Client: The target is the bacterial sulfur carrier protein ThiS: MNILLNGQPTTLPETATVLTAVEHLHGSSLAQEDTRRGIAIARNQTVIPRSTWQDTPLAEGDTLEVITAVQGG

The starting antibody Fv, numbered sequentially along each chain, is: VH: QVQLKESGPGLVAPSQSLSITCTVSGFSLTDYTVNWIRQPPGKGLEWLGMIYSGGATRYNSALKSRLSITKDNSKSQVFLKMNSLQTDDTARYYCARGNSPSSDDGVFGYWGQGTLVTVSA VL: DIQMTQTTSSLSASLGDRVTISCRASHDVRNYLNWYQQKPDGTLKLLIYYTSNLQSGVPSRFSGSGSGTDYSLTISNLEQEDVATYFCQQTLYLPLTFGGGTKLEIK

Predicted starting complex, target first:
Amino acid sequence: MNILLNGQPTTLPETATVLTAVEHLHGSSLAQEDTRRGIAIARNQTVIPRSTWQDTPLAEGDTLEVITAVQGG
Amino acid sequence: QVQLKESGPGLVAPSQSLSITCTVSGFSLTDYTVNWIRQPPGKGLEWLGMIYSGGATRYNSALKSRLSITKDNSKSQVFLKMNSLQTDDTARYYCARGNSPSSDDGVFGYWGQGTLVTVSA
Amino acid sequence: DIQMTQTTSSLSASLGDRVTISCRASHDVRNYLNWYQQKPDGTLKLLIYYTSNLQSGVPSRFSGSGSGTDYSLTISNLEQEDVATYFCQQTLYLPLTFGGGTKLEIK
Repeated sequence: MNILLNGQPTTLPETATVLTAVEHLHGSSLAQEDTRRGIAIARNQTVIPRSTWQDTPLAEGDTLEVITAVQGG
Repeated sequence: QVQLKESGPGLVAPSQSLSITCTVSGFSLTDYTVNWIRQPPGKGLEWLGMIYSGGATRYNSALKSRLSITKDNSKSQVFLKMNSLQTDDTARYYCARGNSPSSDDGVFGYWGQGTLVTVSA
Repeated sequence: DIQMTQTTSSLSASLGDRVTISCRASHDVRNYLNWYQQKPDGTLKLLIYYTSNLQSGVPSRFSGSGSGTDYSLTISNLEQEDVATYFCQQTLYLPLTFGGGTKLEIK
């Protein structure tokens, strides 16, 4: 399955979810909550709630954008 | 301690529907995917479909029109329903858990023993 | 659909032998390739995932290798308990597909 991940063409298994794509960026499992802090994910311009990343299957041609949250001023 | 066990009807007439229950223990269905695989006697393995931890499903496109996978998280049960059975649907049916809770990579780390379903007039 | 081919359907070897079971994919599966063991009673067990990773609890005499379309399972120092049928599986594309199996027997 081919997607755009932060504008980069990326090939993932067709079983992949939003969580799969996030782990692809970090090169490891993101079971640790600290690693996922400060990151938001938009799929096709819709923000995907963090609690649902492992339950949101991806599709061919999806565009995923990683958004780094900025705290404070 | 991770266990999966299939329970099915054994014998089904052609054109009828198949219902198989996979009862799991040692893990939560809210954390793992469950897959269904079948094996006709003396033949290879065929993936039927899967249900993600949140309830989304994916099906083998060759069988998609006849399949339904559902689950009841509180009962630790996953259900396979297949309509319009024919004799070539005779097989041992397995449920299997994904290997990792964080992502689904199609790796079947734990298997049930399988249940034989015979489709015969 | 991705066709997975195990050209050897049956293999006989002696105790202590080193055997290699081959698996070929119709398309590049980018190392998304697993191996399963099916004992004569029908029970299935994961041996190797993602080409070469040994599943916990699997003896180290099992190993996997390959890339692209060509993959192999190697069993060194063959033991009686290795009598089984071995299946490869690709997981890059849906539907998930398996090879036809290689039945291993001990002479």

Consultant: Every structure and outcome here is a computed prediction, not a laboratory measurement.

Client: What does heavy-chain D105L, in CDR-H3, do?

Consultant: It is predicted to improve binding. The aspartate only grazes target T15, whereas leucine rests against it, and heavy-chain Y52 now does too. Heavy-chain S102 gains a backbone hydrogen bond to target T20, while heavy-chain S103 and D104 lose their bonds to target E23 and T15. A nonpolar side chain probably suits the threonine's methyl group better than a charge does. This mutant becomes the template.

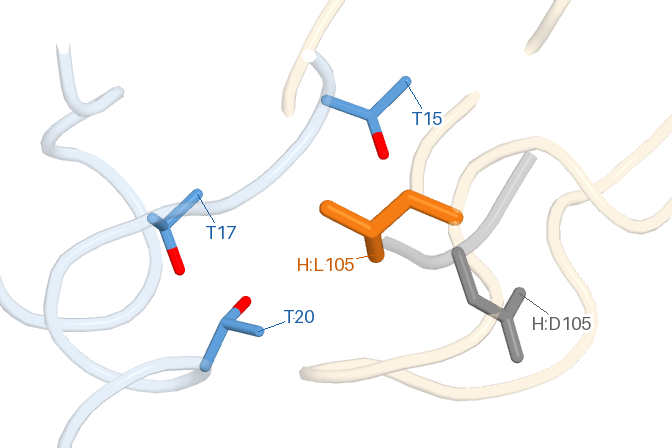
Heavy-chain D105L near target T15, T17 and T20, with the old side chain gray, the new one orange and target residues blue. Each close-up shows one of several predicted models, with close polar atoms joined by dashes; the discussion ignores those that don't recur across predictions.

Client: What about heavy-chain D31K and S53L with light-chain Y32Q and L94Y?

Consultant: Predicted binding is much weaker, and the template stays. In the template, heavy-chain D31 brushes target Q54 and heavy-chain S53 hydrogen-bonds to target D55, while light-chain Y32 and L94 meet target P13 and E14. The mutant has no reliable placement, so I cannot say which change does the harm.

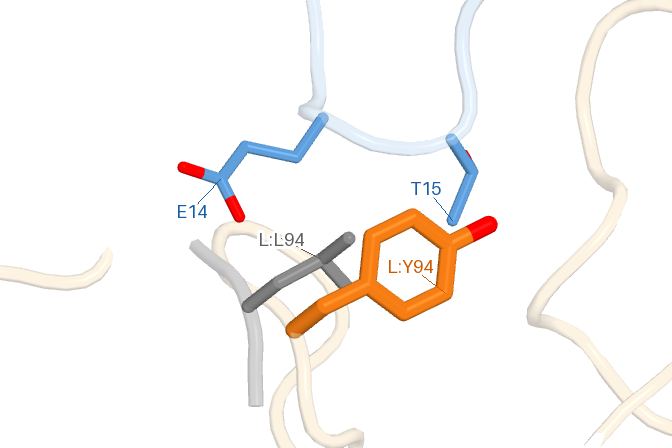
Light-chain L94Y with target E14 and T15.

Client: And light-chain L94I alone, in CDR-L3?

Consultant: Predicted binding is essentially unchanged. Isoleucine keeps leucine's backbone hydrogen bond and side-chain contact with target E14, and also reaches target T15. A backbone bond needs no particular side chain, which may explain the tolerance. The template keeps leucine.

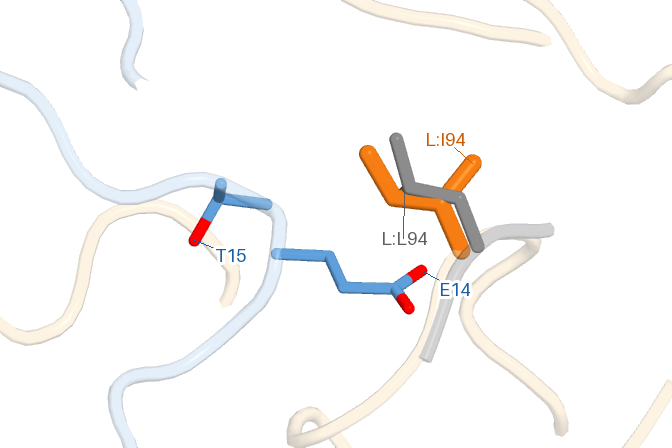
Light-chain L94I beside target E14 and T15.

Client: How do heavy-chain S53T, G55K and S103F fare with light-chain R30K?

Consultant: This mutant is predicted to bind more tightly and becomes the template. In CDR-H2, T53 leans on target Q54, where serine hydrogen-bonded to target D55. K55 bonds to D55 through its backbone, where glycine had no stable contact. Heavy-chain Y52 also gains contact with D55, and heavy-chain D31 a backbone bond to Q54.

Heavy-chain F103 only skims target T20, which serine did not reach, and light-chain K30 has less contact with target T11 than arginine had. The closer fit around the target's Q54–D55 loop is a plausible cause, but no single mutation can take the credit.

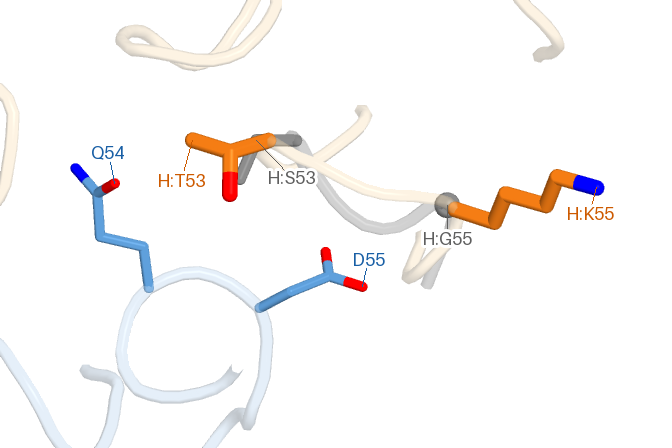
Heavy-chain S53T and G55K with target Q54 and D55.

Client: What happens with heavy-chain F103W plus light-chain Y32S, T91S and Y93F?

Consultant: It ranks about level with the template, which stays. The larger tryptophan spreads over target L12, P13 and T20, while light-chain S32 gives up the tyrosine's contact with P13. Light-chain S91 remains marginal, and light-chain F93 lies against target E14 as tyrosine did. Gains and losses may cancel, or none may matter much.

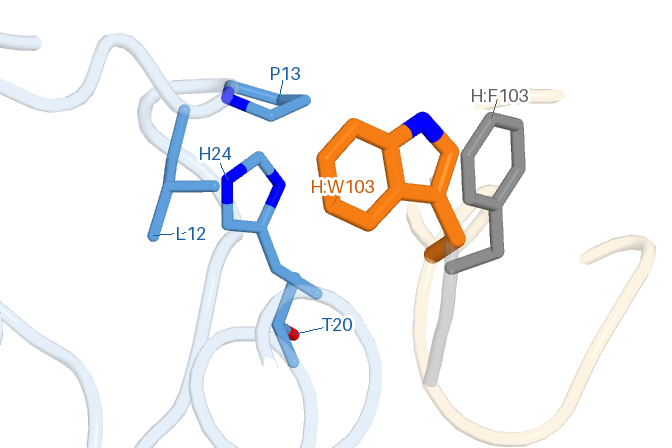
Heavy-chain F103W among target L12, P13, T20 and H24.

Client: And heavy-chain T33A with S102V?

Consultant: The pair is predicted to improve binding, and both mutations enter the template. Position 33, in CDR-H1, has no lasting target contact before or after. In CDR-H3, valine keeps serine's contacts with target L19 and E23 and its backbone bond to target T20, while neighboring F103 gains contact with target H24. Valine may suit the nonpolar L19 on this helix better, though an indirect effect of the alanine is also possible.

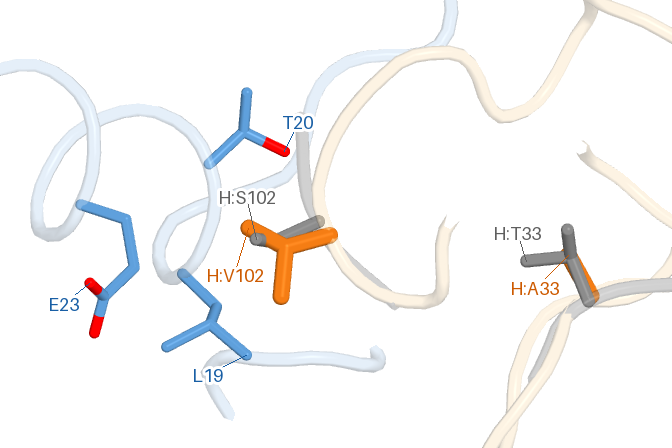
Heavy-chain S102V and T33A, with target L19, T20 and E23.

Client: What about heavy-chain R58N with light-chain L94M?

Consultant: Predicted binding hardly moves, so neither is kept. The arginine in CDR-H2 hydrogen-bonds to the backbone of target E14; the shorter asparagine loses that and just brushes target P57. Methionine preserves leucine's hold on E14 and adds target T15. Heavy-chain D104 gains contact with target P13, and heavy-chain L105 a backbone bond to T15. The arginine's bond seems dispensable, at least alongside these gains.

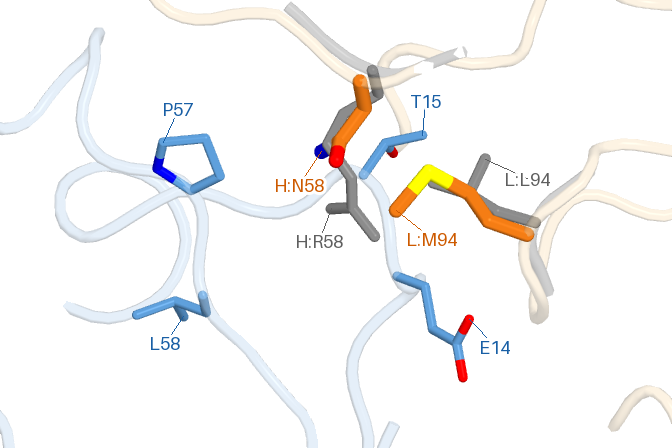
Light-chain L94M and heavy-chain R58N, with target E14, T15, P57 and L58.

Client: What does heavy-chain G106F, in CDR-H3, do?

Consultant: It is predicted to impair binding severely, and the template stays. Glycine scarcely reaches target T15. Phenylalanine presses against it, as light-chain L94 now does, but heavy-chain L105 loses its contact there. The ring may crowd out the leucine, or the loop may need glycine's flexibility.

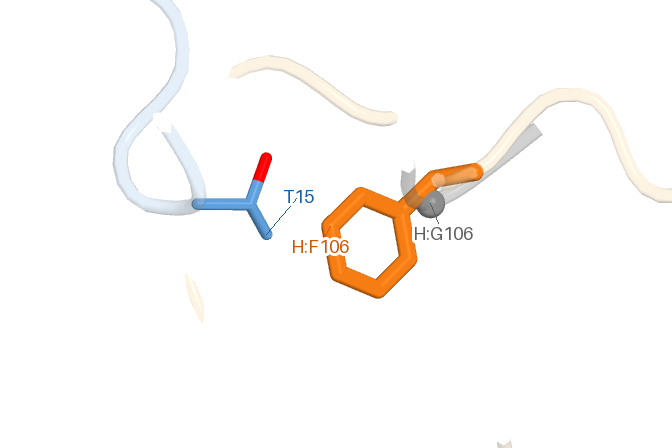
Heavy-chain G106F next to target T15.

Client: How about heavy-chain A56F with light-chain Y32E?

Consultant: This mutant ranks lower, so it is set aside. Alanine, in CDR-H2, nestles against target D55 and P57 and makes a backbone bond to D55; phenylalanine keeps only the P57 contact. In CDR-L1, glutamate retains little of tyrosine's contact with target P13. The new ring may be too bulky, and a carboxylate is a poor partner for proline, so either could be responsible.

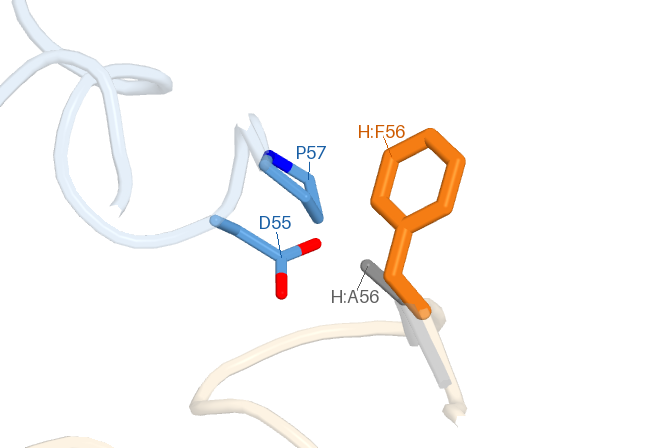
Heavy-chain A56F with target D55 and P57.

Client: And heavy-chain Y52F, A56G, F103E and G106D together?

Consultant: Predicted binding is far weaker, and the template stands. The antibody is modelled in a different position. Its F52 meets target T46, I48, P49 and T52, leaving the tyrosine's site around target T15 and P57, and its G56 loses alanine's contacts. Its E103 leaves the helix to form salt bridges with target R37 and R50, and its D106 bonds to target S51. These attractive contacts belong to a much poorer complex, and the shift cannot be traced to one mutation.

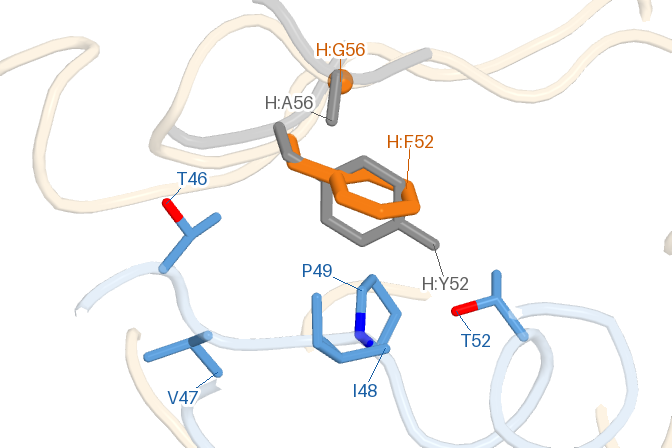
Heavy-chain Y52F and A56G with target T46, V47, I48, P49 and T52, the template overlaid on the mutant's pose.

Client: What about light-chain L92F, in CDR-L3?

Consultant: It is predicted to bind about as tightly as the template, which keeps leucine. The backbone-to-backbone bond with target E14 survives, and the ring adds contact with target T11, L12 and P13. Heavy-chain F103, however, loses target H24. There seems to be room for bulk here, but no net reward.

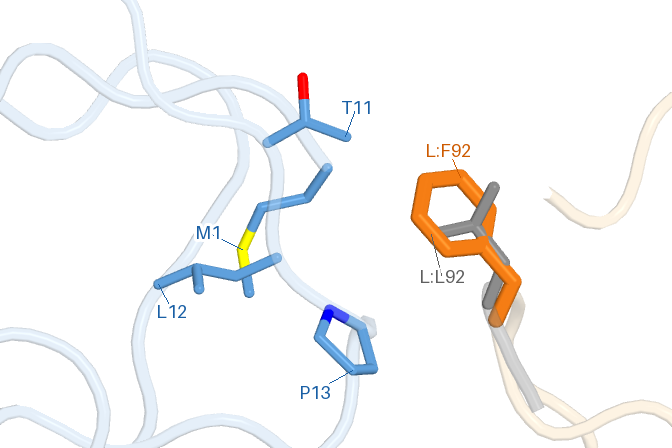
Light-chain L92F near target M1, T11, L12 and P13.

Client: And heavy-chain D31S with F103R?

Consultant: Predicted binding is much the same, and the template is unchanged. Serine keeps aspartate's backbone bond to target Q54. Phenylalanine lies across target T20, E23 and H24, whereas arginine concentrates on E23, with a salt bridge and a hydrogen bond to its backbone. Charge pairing may roughly replace the ring's broader contact.

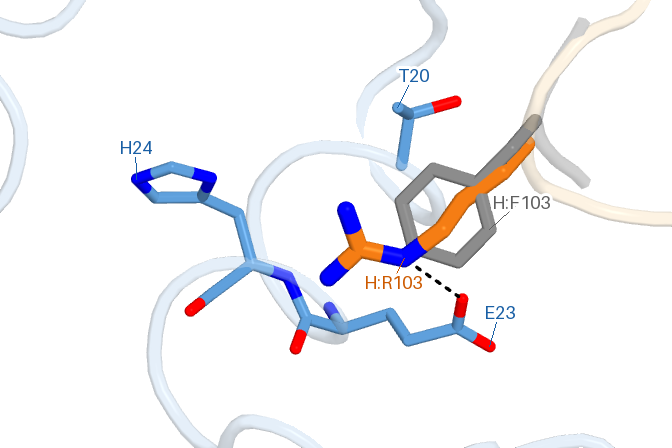
Heavy-chain F103R with target T20, E23 and H24.

Client: How do heavy-chain Y52R, T53S and A56G fare with light-chain T91Y?

Consultant: The mutant ranks far lower and is dropped. Arginine keeps tyrosine's bond to the backbone of target T15 and its contacts with target T17 and D55, but no longer rests against T15 or target P57. Heavy-chain G56 keeps only its backbone bond to D55. Heavy-chain S53 loses threonine's D55 bond and only grazes target Q54, to which heavy-chain D31 and P101 lose their backbone bonds. Light-chain Y91 gains contact with target P13, but that apparently cannot offset a looser CDR-H2.

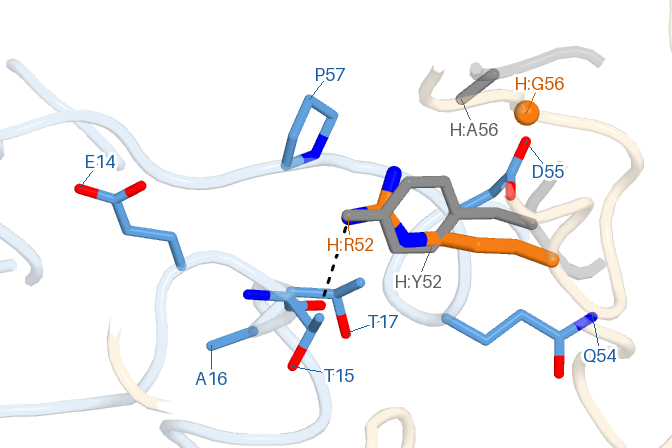
Heavy-chain Y52R and A56G with target E14, T15, A16, T17, Q54, D55 and P57.

Client: What about heavy-chain Y52E and T53N with light-chain Y32D and L92N?

Consultant: These are predicted to impair binding greatly, so the template stays. The replaced residues meet both target loops, around P13–T17 and Q54–P57, and the mutant has no dependable docking position. New carboxylates near target E14 and D55 could be unfavorable, but there are no trustworthy contacts to confirm that.

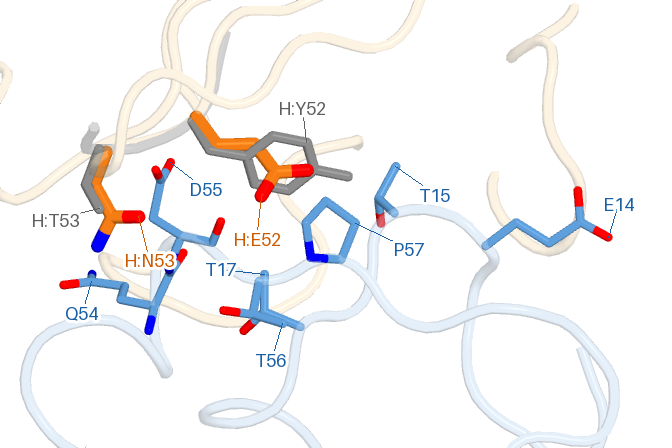
Heavy-chain Y52E and T53N overlaid on the template's pose, with target E14, T15, T17, Q54, D55, T56 and P57.

Client: And heavy-chain G54D with light-chain Y32N?

Consultant: This pair is predicted to bind much more weakly and is not kept. Aspartate retains glycine's backbone bond to target D55 but puts a negative charge right against that carboxylate. Asparagine loses most of tyrosine's contact with target P13. Repulsion is the likelier cause, since an earlier mutant tolerated light-chain Y32S, although neither change appears alone.

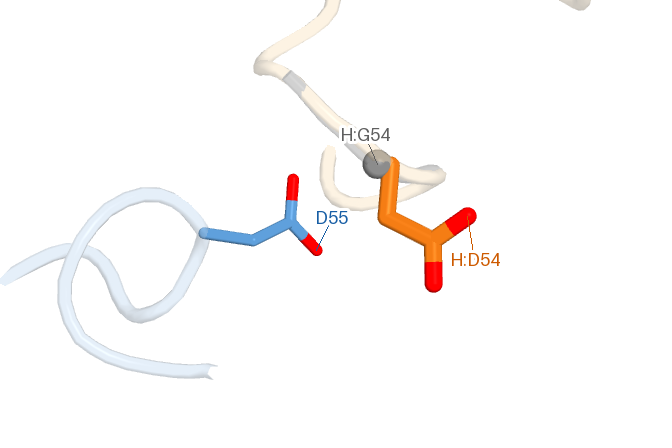
Heavy-chain G54D beside target D55.

Client: What does heavy-chain Y52T do alone?

Consultant: Predicted binding is far weaker, so tyrosine stays. Its ring touches target T15, T17, D55 and P57, and it hydrogen-bonds to the T15 backbone. Threonine offers only a bond to D55. Heavy-chain D31 and T53 lose contacts with target Q54, and heavy-chain A56 with P57, although heavy-chain V102 gains contact with target T20. The tyrosine probably braces both target loops, consistent with the poor showing of every mutant that replaces it.

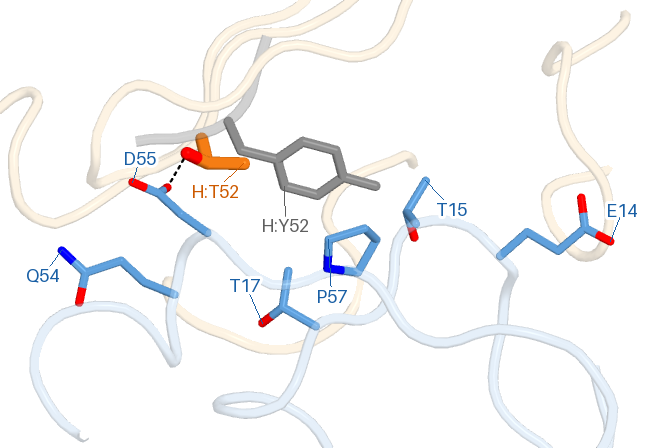
Heavy-chain Y52T with target E14, T15, T17, Q54, D55 and P57.

Client: Which design is best overall?

Consultant: The current template, with heavy-chain T33A, S53T, G55K, S102V, S103F and D105L and light-chain R30K. It ranks far higher than the start, and its interface is predicted with confidence.

Its sequence is: VH: QVQLKESGPGLVAPSQSLSITCTVSGFSLTDYAVNWIRQPPGKGLEWLGMIYTGKATRYNSALKSRLSITKDNSKSQVFLKMNSLQTDDTARYYCARGNSPVFDLGVFGYWGQGTLVTVSA VL: DIQMTQTTSSLSASLGDRVTISCRASHDVKNYLNWYQQKPDGTLKLLIYYTSNLQSGVPSRFSGSGSGTDYSLTISNLEQEDVATYFCQQTLYLPLTFGGGTKLEIK

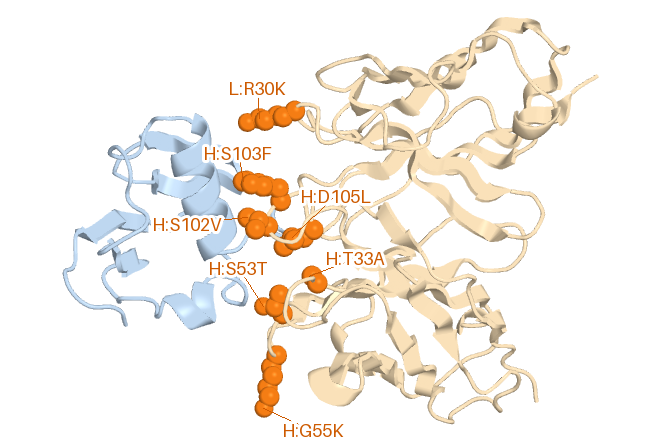
The whole final complex, target pale blue and binder pale orange, with side chains that differ from the start as orange spheres.

Client: So what does this target want from a binder?

Consultant: The predictions favor tyrosine at heavy-chain 52, bridging the target's T15 and D55 loops, with heavy-chain 53 to 56 offering backbone bonds to D55. They favor nonpolar leucine at heavy-chain 105 against target T15, and flexible glycine at 106. Valine at heavy-chain 102 and alanine at 56 appear to fit, though neither is tested alone. Heavy-chain 103 accepts an aromatic ring or arginine near the target helix.

Light-chain 92 and 94 hold target E14 through their backbones and allow some variety: leucine or phenylalanine at 92, and leucine, isoleucine or methionine at 94. The predictions argue against replacing heavy-chain Y52, adding bulk at heavy-chain 106 and, less certainly, placing a large ring at heavy-chain 56 or an acidic side chain beside target D55.